Reading a Designed Interface on a Rieske Protein, One Mutation at a Time

Target, Rieske (2Fe-2S) protein, possibly one domain of it: MEMEIASTKDIDQGEMLGVEKNGKAIMIANINGTFHAIGSVCTHMGCDLSEGTLTGDRVQCRCHGSVFNVKTGEVVSGPAERPEPSYSLRIDGDKILADL

Starting binder, a minibinder of 91 residues: SNREERVRLYRIFMAMLNSLMRDVERYRDLLSTKDRLKLENIGRYLLRTARKVRDTEDEEERREYVEKFLESHREARERLVRAVRESLARR

Modelled complex:
């Protein structure tokens, strides 16, 4: 089911926003005007990835330093071992839509 | 006991969370959309973390959740105060 999860107006370039939609905790990153979304609950100990540090296409978790690719959800560096789900987004005007 | 301690901590943390979220609602008209969305997301994280404190039997692991709850709650309170202060300064 496709649904609006955020507005592009709320996420400036280089920012991330955490949302919860349909029971899923999602972080949305704006990388040079292109939006990407992965699960926001770090698979190591559940810290909030949207409060981490976004560098290029990678987010580093603030708690123990796990690094995830925000485009694919794959673990780049531990201690996390499991990937985040990734979500395909469609932009319609200011709306960010995802199929959840 | 371990269980009694986890329940006691959970109740304390839920009271802290509920107080924070009441203040977020109290000052909602002074918050930007970005600030409100951010504080709401932190509230969800705090709730999830409080539940981890309740549900984690291992003391060392639970201590990490306790520390993260307290840190994030303090930061959320500070963000709320700053956001309200900045809003009033613009008026």
């Amino acid at each position: 089911m496709e649904m609006e999860i955020a507005s592009t107006k709320d996420i400036d370039q280089g920012e991330m926003l955490g949302v919860e939609k349909n029971g899923k905790a999602i972080m949305i990153a704006n990388i040079n005007g292109t939006f990407h979304a992965i699960g926001s609950v770090c698979t190591h100990m559940g810290c909030d990835l949207s409060e981490g540090t976004l560098t290029g296409d990678r987010v580093q978790c603030r708690c123990h330093g796990s690094v995830f690719n925000v485009k694919t959800g794959e673990v780049v560096s531990g201690p996390a071992e499991r990937p985040e789900p990734s979500y395909s987004l469609r932009i319609d005007g200011d709306k960010i839509l995802a199929d959840l | 006991s371990n269980r009694e301690e986890r329940v006691r901590l959970y109740r304390i943390f839920m009271a802290m969370l509920n107080s924070l979220m009441r203040d977020v609602e109290r000052y909602r008209d002074l918050l930007s959309t970005k600030d409100r969305l951010k504080l709401e997301n932190i509230g969800r994280y705090l709730l999830r973390t409080a539940r981890k404190v309740r549900d984690t039997e291992d003391e060392e692991e639970r201590r990490e959740y306790v520390e993260k709850f307290l840190e994030s709650h303090r930061e959320a309170r500070e963000r709320l105060v700053r956001a309200v202060r900045e809003s009033l300064a613009r008026r």

Every structure and every effect described here was computed by a model that predicts structures and judges their interfaces; none has been confirmed by experiment.

Step 1. The template, meaning the best design so far, was at this point the starting design. The mutation was K34R, on helix 2 of the binder. Lys34 packed against the target's Asp10 and formed salt bridges with Asp12 and Glu15, so this was a positive side chain in an acidic corner. The change was computed to be strongly unfavorable, and the template stayed as it was. The model gave no trustworthy placement for Arg34, so its new contacts cannot be read. Arginine keeps the positive charge, and the contacts do not explain so large a drop.

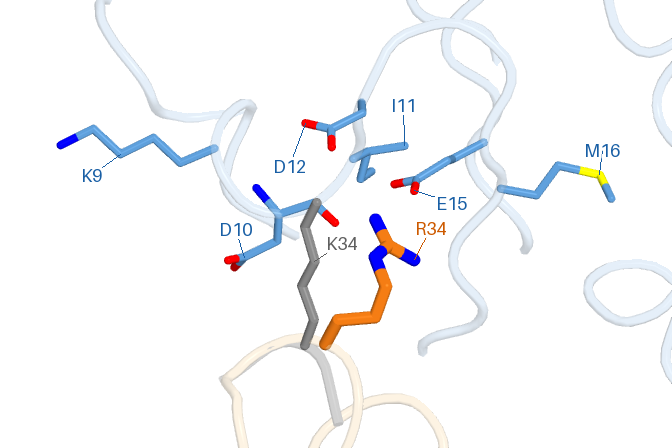
K34R, with the old side chain in gray, the new one in orange and target residues including Asp10, Asp12 and Glu15 in blue; the variant is laid onto the earlier design's pose. The close-ups each come from a single predicted structure, whose polar contacts are dashed; the description keeps to bonds found in a majority of the models.

Step 2. The next mutation was N41D, further along helix 2. Asn41 packed on the target's Gly18, in a strand, and hydrogen-bonded to Asp48 and Ser50. Predicted affinity fell sharply with aspartate here, and the template was kept. Once more the variant could not be placed with confidence. A likely reason is charge: Asn41 is neutral, whereas Asp41 would bring a negative group up to the target's own Asp48.

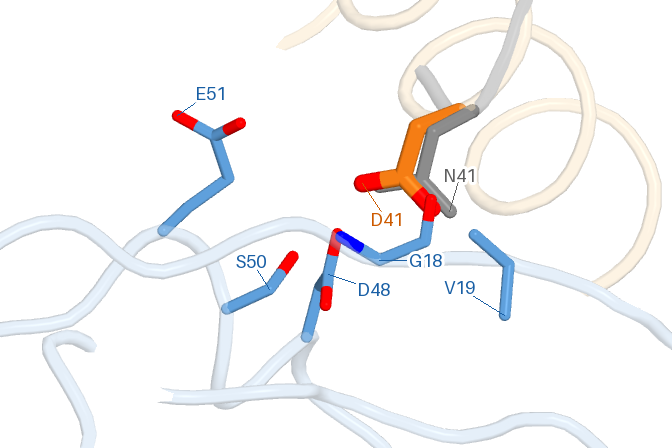
N41D beside the target's Gly18, Asp48 and Ser50, with the variant laid onto the earlier design's pose.

Step 3. I42Q changed the neighbor of Asn41. Ile42 made only marginal contact with the target's Glu51, so a greasy side chain sat at this spot with little to hold. The mutation was predicted to be helpful, and I42Q was carried forward into the template. Gln42 itself showed no lasting contact with the target, so the contacts do not account for the gain. Perhaps a polar side chain simply suits this sparsely covered position better than a hydrophobic one.

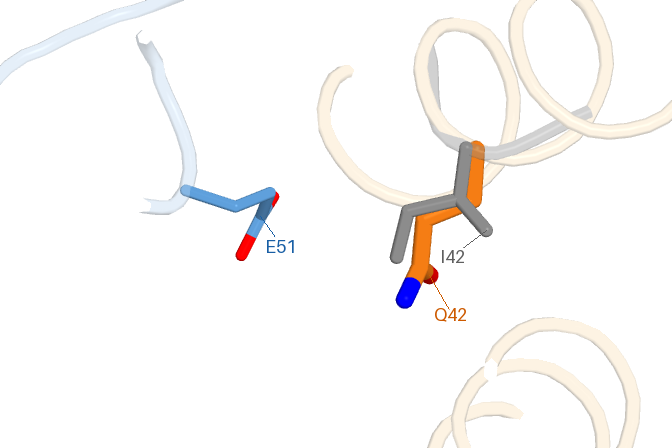
I42Q near the target's Glu51.

Step 4. Two mutations were made together on helix 2: K34Q + R44D. Lys34 still packed on Asp10 and bridged Asp12 and Glu15. Arg44 packed on the target's Val19 and Glu20, in a strand, and formed a salt bridge with Glu20. The pair was predicted to be severely harmful, and neither change was kept. No reliable pose came back for either new side chain. Asp44 would have set like charge against Glu20, which may have contributed, but the pair does not show how the loss divides between the two positions.

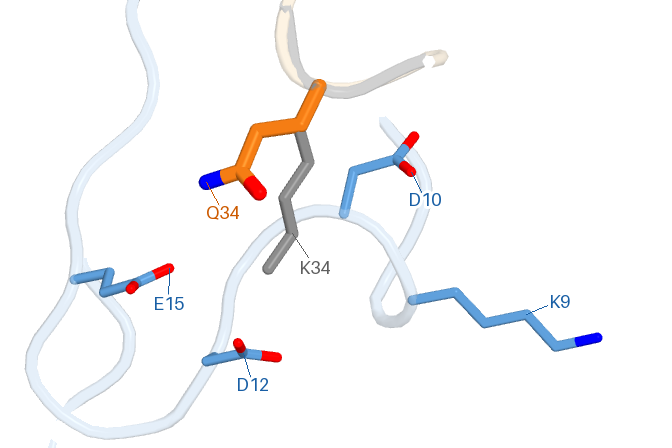
K34Q beside the target's Asp10, Asp12 and Glu15, with the variant laid onto the earlier design's pose.

Step 5. K38D reversed the charge at a helix 2 position where Lys38 formed a salt bridge with the target's Glu51. It was predicted to diminish binding greatly, and the template did not change. The contacts of Asp38 could not be resolved. The probable reason is repulsion: the mutation exchanges a partner for Glu51 for a second negative charge.

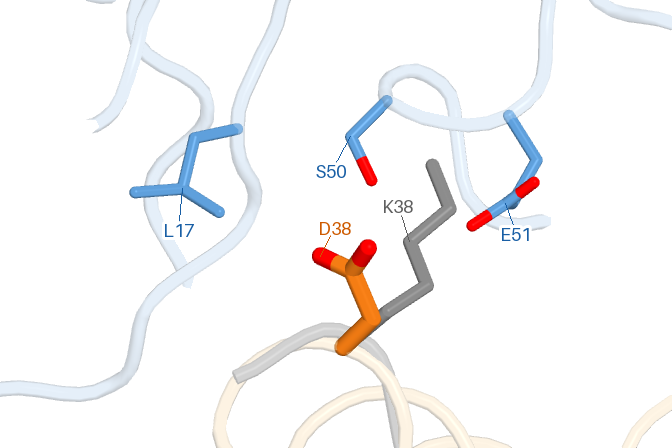
K38D near the target's Leu17, Ser50 and Glu51, with the variant laid onto the earlier design's pose.

Step 6. L37A + Y65W touched both helices of the interface. Leu37, on helix 2, packed on the target's Asp10 and Leu17. Tyr65, on helix 3, packed on Met45, a loop residue, and hydrogen-bonded to its backbone. Together the changes were computed to be unfavorable, and the template was retained. Ala37 kept Leu17 but lost Asp10, while Trp65 reached Met45 and Cys47. Elsewhere, Thr33 and the backbone of Lys34 gained hydrogen bonds to Asp10, and Lys38 packed on Leu17. The smaller side chain at 37 may have cost useful packing, though the pair cannot separate that from the effect of the tryptophan.

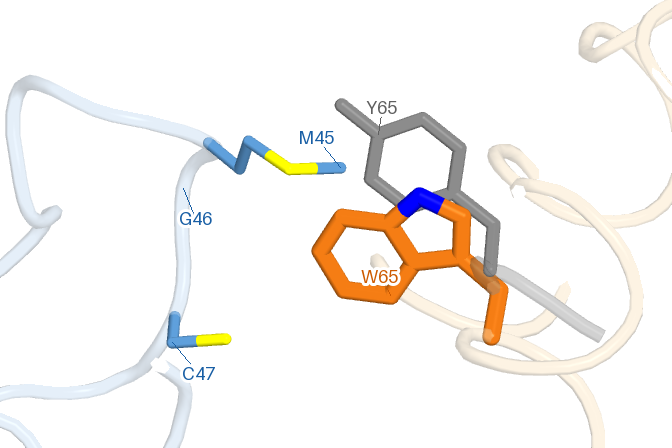
Y65W against the target's Met45, Gly46 and Cys47.

Step 7. E71M replaced a charged residue on helix 3. Glu71 formed a salt bridge with the target's Arg62, in a loop. The mutation was predicted to be harmless, with no real gain, so Glu71 stayed in the template. Met71 only grazed Arg62. Glu75, one turn further along the helix, also bridged Arg62 in this template, which may be why the loss at 71 was tolerated.

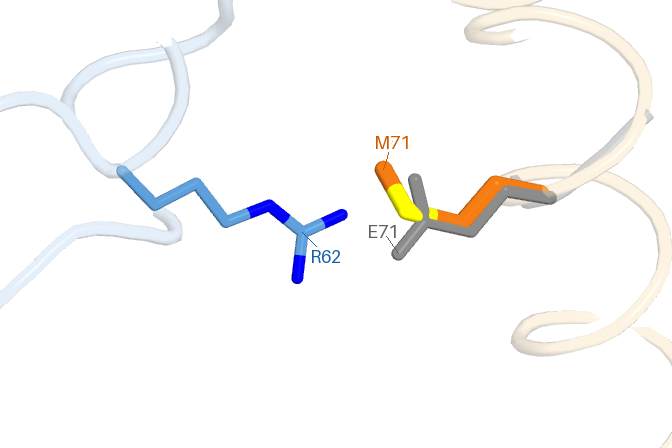
E71M next to the target's Arg62.

Step 8. E67R + E75R gave helix 3 two new positive charges. Glu67 had no steady contact with the target, and Glu75 formed a salt bridge with Arg62. Predicted affinity rose, and both mutations joined the template. Arg67 made only slight contact with His64. Arg75 formed a salt bridge with the target's Glu51 and packed on Arg62, despite the like charge there. Around them, Gln42 now packed on Glu51, and Tyr45 gained hydrogen bonds to Ser40 and its backbone. Arg44 lost its packing on Val19, and Arg48 lost a hydrogen bond to the backbone of Gly46. The new bridge to Glu51 is a plausible source of the gain, but the two mutations were not tested apart.

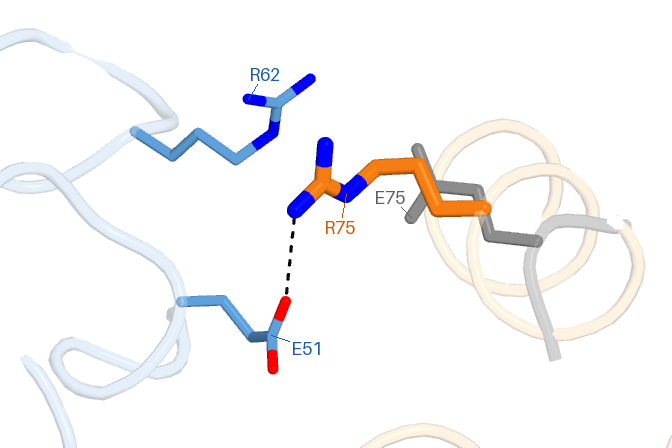
E75R between the target's Glu51 and Arg62.

Step 9. R44Y put an aromatic ring where Arg44 packed on Glu20 and bridged it. The mutation was predicted to be very harmful, and Arg44 was kept. Tyr44 had no dependable placement to describe. Tyrosine carries no positive charge to pair with Glu20, and that is the simplest likely reason.

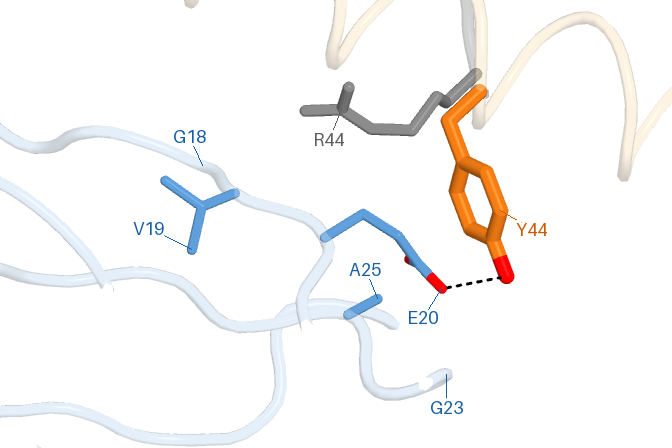
R44Y near the target's Val19, Glu20 and Ala25.

Step 10. N41G returned to position 41, where Asn41 still packed on Gly18 and hydrogen-bonded to Asp48 and Ser50. This mutation was computed to be highly unfavorable, and the template held. The model could not settle on a pose for the variant. Glycine has no side chain with which to make those hydrogen bonds, which probably matters here.

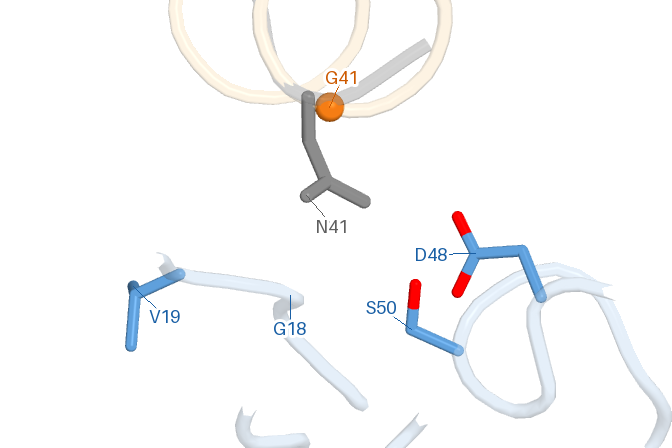
N41G beside the target's Gly18, Asp48 and Ser50.

Step 11. K68M swapped a charged side chain for a hydrophobic one on helix 3. Lys68 packed on the target's Cys47 and Cys63, both in loops. The mutation was predicted to boost binding by a large margin, and it entered the template. Met68 kept both cysteines and added Met45. Nearby, Arg48 packed on Val41 and Glu64 packed on His64. An uncharged, flexible side chain probably suits this sulfur-rich, largely nonpolar patch better than a lysine.

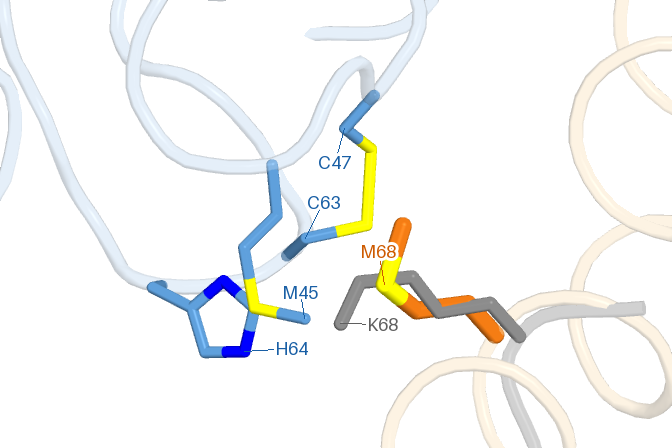
K68M against the target's Met45, Cys47, Cys63 and His64.

Step 12. N41K tried a long, positive side chain in place of Asn41, which kept its contacts with Gly18, Asp48 and Ser50. Predicted affinity dropped steeply, and the template was unchanged. This time the contacts could be read: Lys41 packed on Gly18 and Val19 and hydrogen-bonded to Ser40, but lost the hydrogen bonds to Asp48 and Ser50. Leu37 also let go of Asp10, and Lys38 gave up a hydrogen bond to the backbone of Met16 while packing on Leu17. The loss of the Asp48 and Ser50 bonds is the likeliest reason, since positive charge near Asp48 did not make up for it.

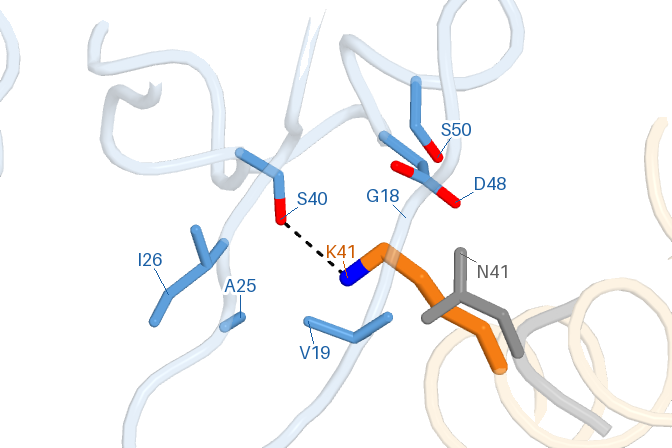
N41K among the target's Gly18, Val19, Ser40, Asp48 and Ser50.

Step 13. Y45K removed an aromatic ring from helix 2. Tyr45 packed on the target's Ser40, Val41, Cys47 and Asp48, and hydrogen-bonded to Ser40 and to the backbone of Ser40 and Val41. The mutation was predicted to diminish binding drastically, and Tyr45 remained. Lys45 packed on Asp48 alone. A lysine cannot replace the broad face of a ring, which probably explains much of the loss.

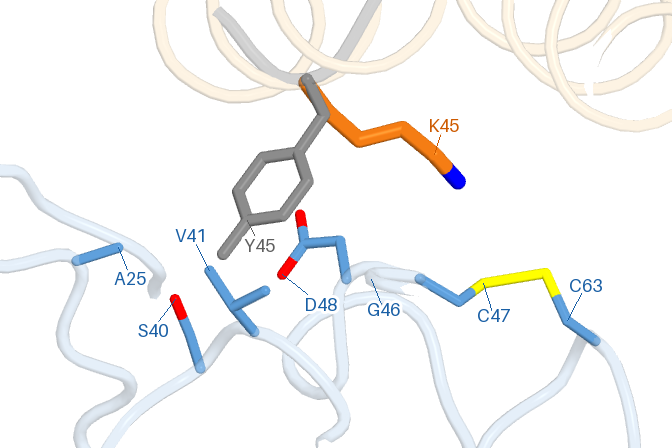
Y45K near the target's Ser40, Val41, Cys47 and Asp48.

Step 14. T33S + L37V made two modest changes on helix 2. Thr33 only brushed the target's Asp10, and Leu37 packed on Asp10 and Leu17. As a pair they were computed to be neutral, and neither was carried forward. Ser33 hydrogen-bonded to Asp10, Val37 packed on Leu17 but no longer on Asp10, and Lys38 added packing on Leu17. Valine is still hydrophobic, so it may fill enough of the space over Leu17, with the new bond from Ser33 perhaps helping.

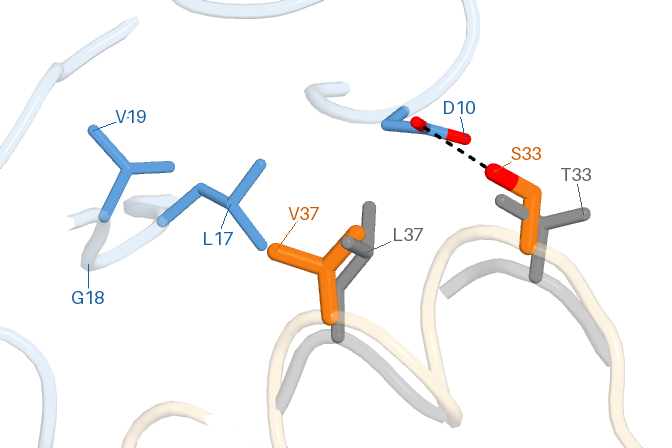
L37V and T33S near the target's Asp10 and Leu17.

Step 15. T33Q + K34N altered two neighbors on helix 2. Thr33 had its faint contact with Asp10, and Lys34 bridged Asp12 and Glu15. The pair was predicted to be harmless, making no clear difference, so the template stood. Gln33 packed on and hydrogen-bonded to Asp10, and Asn34 hydrogen-bonded to the backbone of Asp10. Both salt bridges of Lys34 were gone, as was the hydrogen bond from Lys38 to the backbone of Met16. The new polar contacts with Asp10 may have offset those losses.

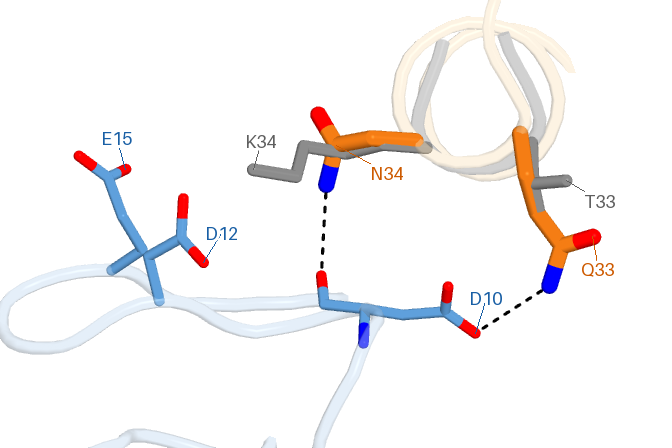
K34N and T33Q beside the target's Asp10, Asp12 and Glu15.

Step 16. K34R was tried again, now on a template carrying I42Q, E67R, E75R and K68M. Lys34 formed salt bridges with Asp12 and Glu15. On this background the mutation was predicted to have almost no effect, and Lys34 was left in place. Arg34 formed the same two salt bridges, as expected for one positive side chain replacing another. Why the same mutation fared so badly on the starting design remains unexplained by the contacts.

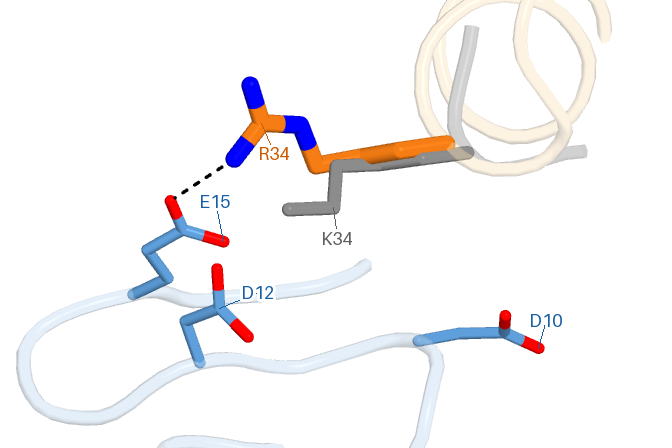
K34R beside the target's Asp10, Asp12 and Glu15.

Step 17. Y45F took only the hydroxyl group from Tyr45, which packed on Ser40, Val41, Cys47 and Asp48 and hydrogen-bonded to Ser40 and to the backbone of Ser40 and Val41. The mutation was computed to be neither favorable nor unfavorable, and the tyrosine was retained. Phe45 lost every one of those hydrogen bonds but kept all the packing. Set beside Y45K, this suggests that the ring matters more here than the hydroxyl.

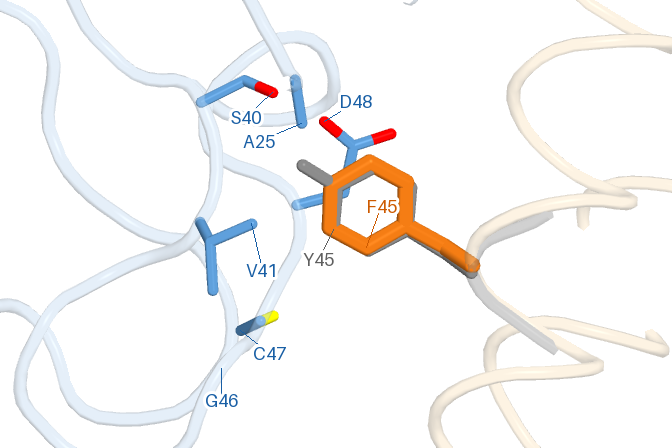
Y45F near the target's Ser40, Val41, Cys47 and Asp48.

Step 18. Y65L replaced the helix 3 tyrosine that packed on Met45. Predicted affinity was essentially level, and the template kept Tyr65. Leu65 also packed on Met45, and Lys52 gained a hydrogen bond to that residue's backbone. Both side chains offer a hydrophobic surface to Met45, so the ring is probably not essential at this position.

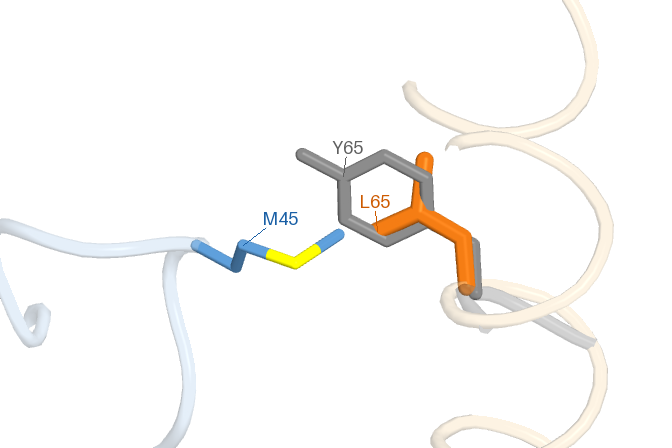
Y65L against the target's Met45.

Step 19. E64Y changed a residue on helix 3 that packed on the target's Met45 and His64 and hydrogen-bonded to His64. It was predicted to be harmful, and Glu64 was kept. Tyr64 still packed on both residues but lost the hydrogen bond. Farther off, Arg44 lost its salt bridge with Glu20, Tyr45 its packing on Cys47, and Tyr65 its packing on Met45. The larger side chain may have disturbed the fit around it, though the contacts alone cannot prove that.

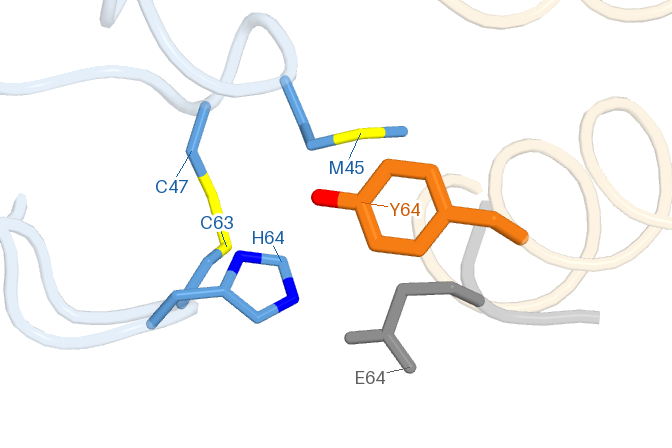
E64Y near the target's Met45, Cys47, Cys63 and His64.

The best design overall was therefore the template formed in step 11, which carries I42Q, E67R, E75R and K68M. It was predicted to bind far better than the starting design, with a confidently modelled interface.

Final binder: SNREERVRLYRIFMAMLNSLMRDVERYRDLLSTKDRLKLENQGRYLLRTARKVRDTEDEEERREYVRMFLESHRRARERLVRAVRESLARR

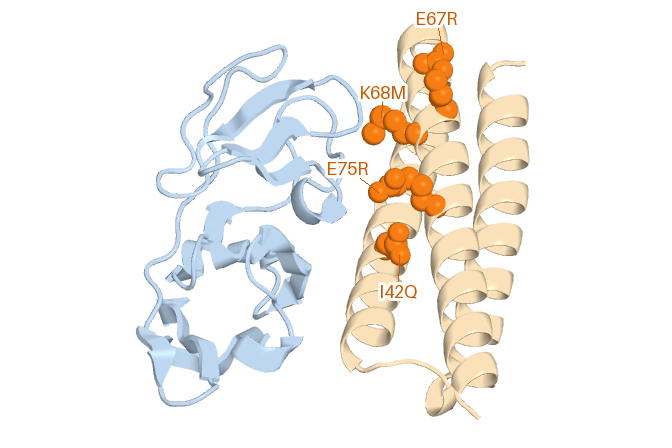
The whole final complex, with the target in pale blue, the binder in pale orange and the side chains that differ from the start as orange spheres.

What this target wants from a binder, as far as these predictions go, is a helix pair that matches two kinds of surface: an acidic, polar stretch and a more hydrophobic loop region.

On helix 2, the predictions most firmly favor asparagine at 41. Aspartate, glycine and lysine were all strongly unfavorable there, which points to a neutral side chain that can hydrogen-bond to Asp48 and Ser50. Position 45 wants an aromatic ring over Ser40, Val41, Cys47 and Asp48: phenylalanine served as well as tyrosine, and lysine did not. Position 44 favors arginine facing Glu20. Tyrosine failed there on its own, while aspartate was tested only alongside K34Q.

Position 38 favors a positive charge over a negative one near Glu51. Position 34 is less settled. A positive side chain suits Asp12 and Glu15, but arginine's effect depended on the template, and asparagine was tolerated together with T33Q. At 37, a hydrophobic side chain reaches Leu17. Valine was tolerated alongside T33S, and the case against alanine is clouded by Y65W. At 42, glutamine was preferred to isoleucine.

On helix 3, position 68 favors methionine over lysine against Met45, Cys47 and Cys63. Position 65 accepts tyrosine or leucine over Met45, and position 64 favors glutamate, beside His64, over tyrosine. Arginine at 75 can pair with Glu51, but its benefit was seen only together with E67R. The salt bridge from Glu71 to Arg62 looked dispensable when tested, although that was before Glu75 was replaced.

The main things to avoid are negative charges facing Asp48 or Glu51, the loss of the hydrogen bonds made by Asn41, and the loss of the ring at 45. Arg48 and Arg79 also touch the target in the final model, but neither was varied, so their importance remains open.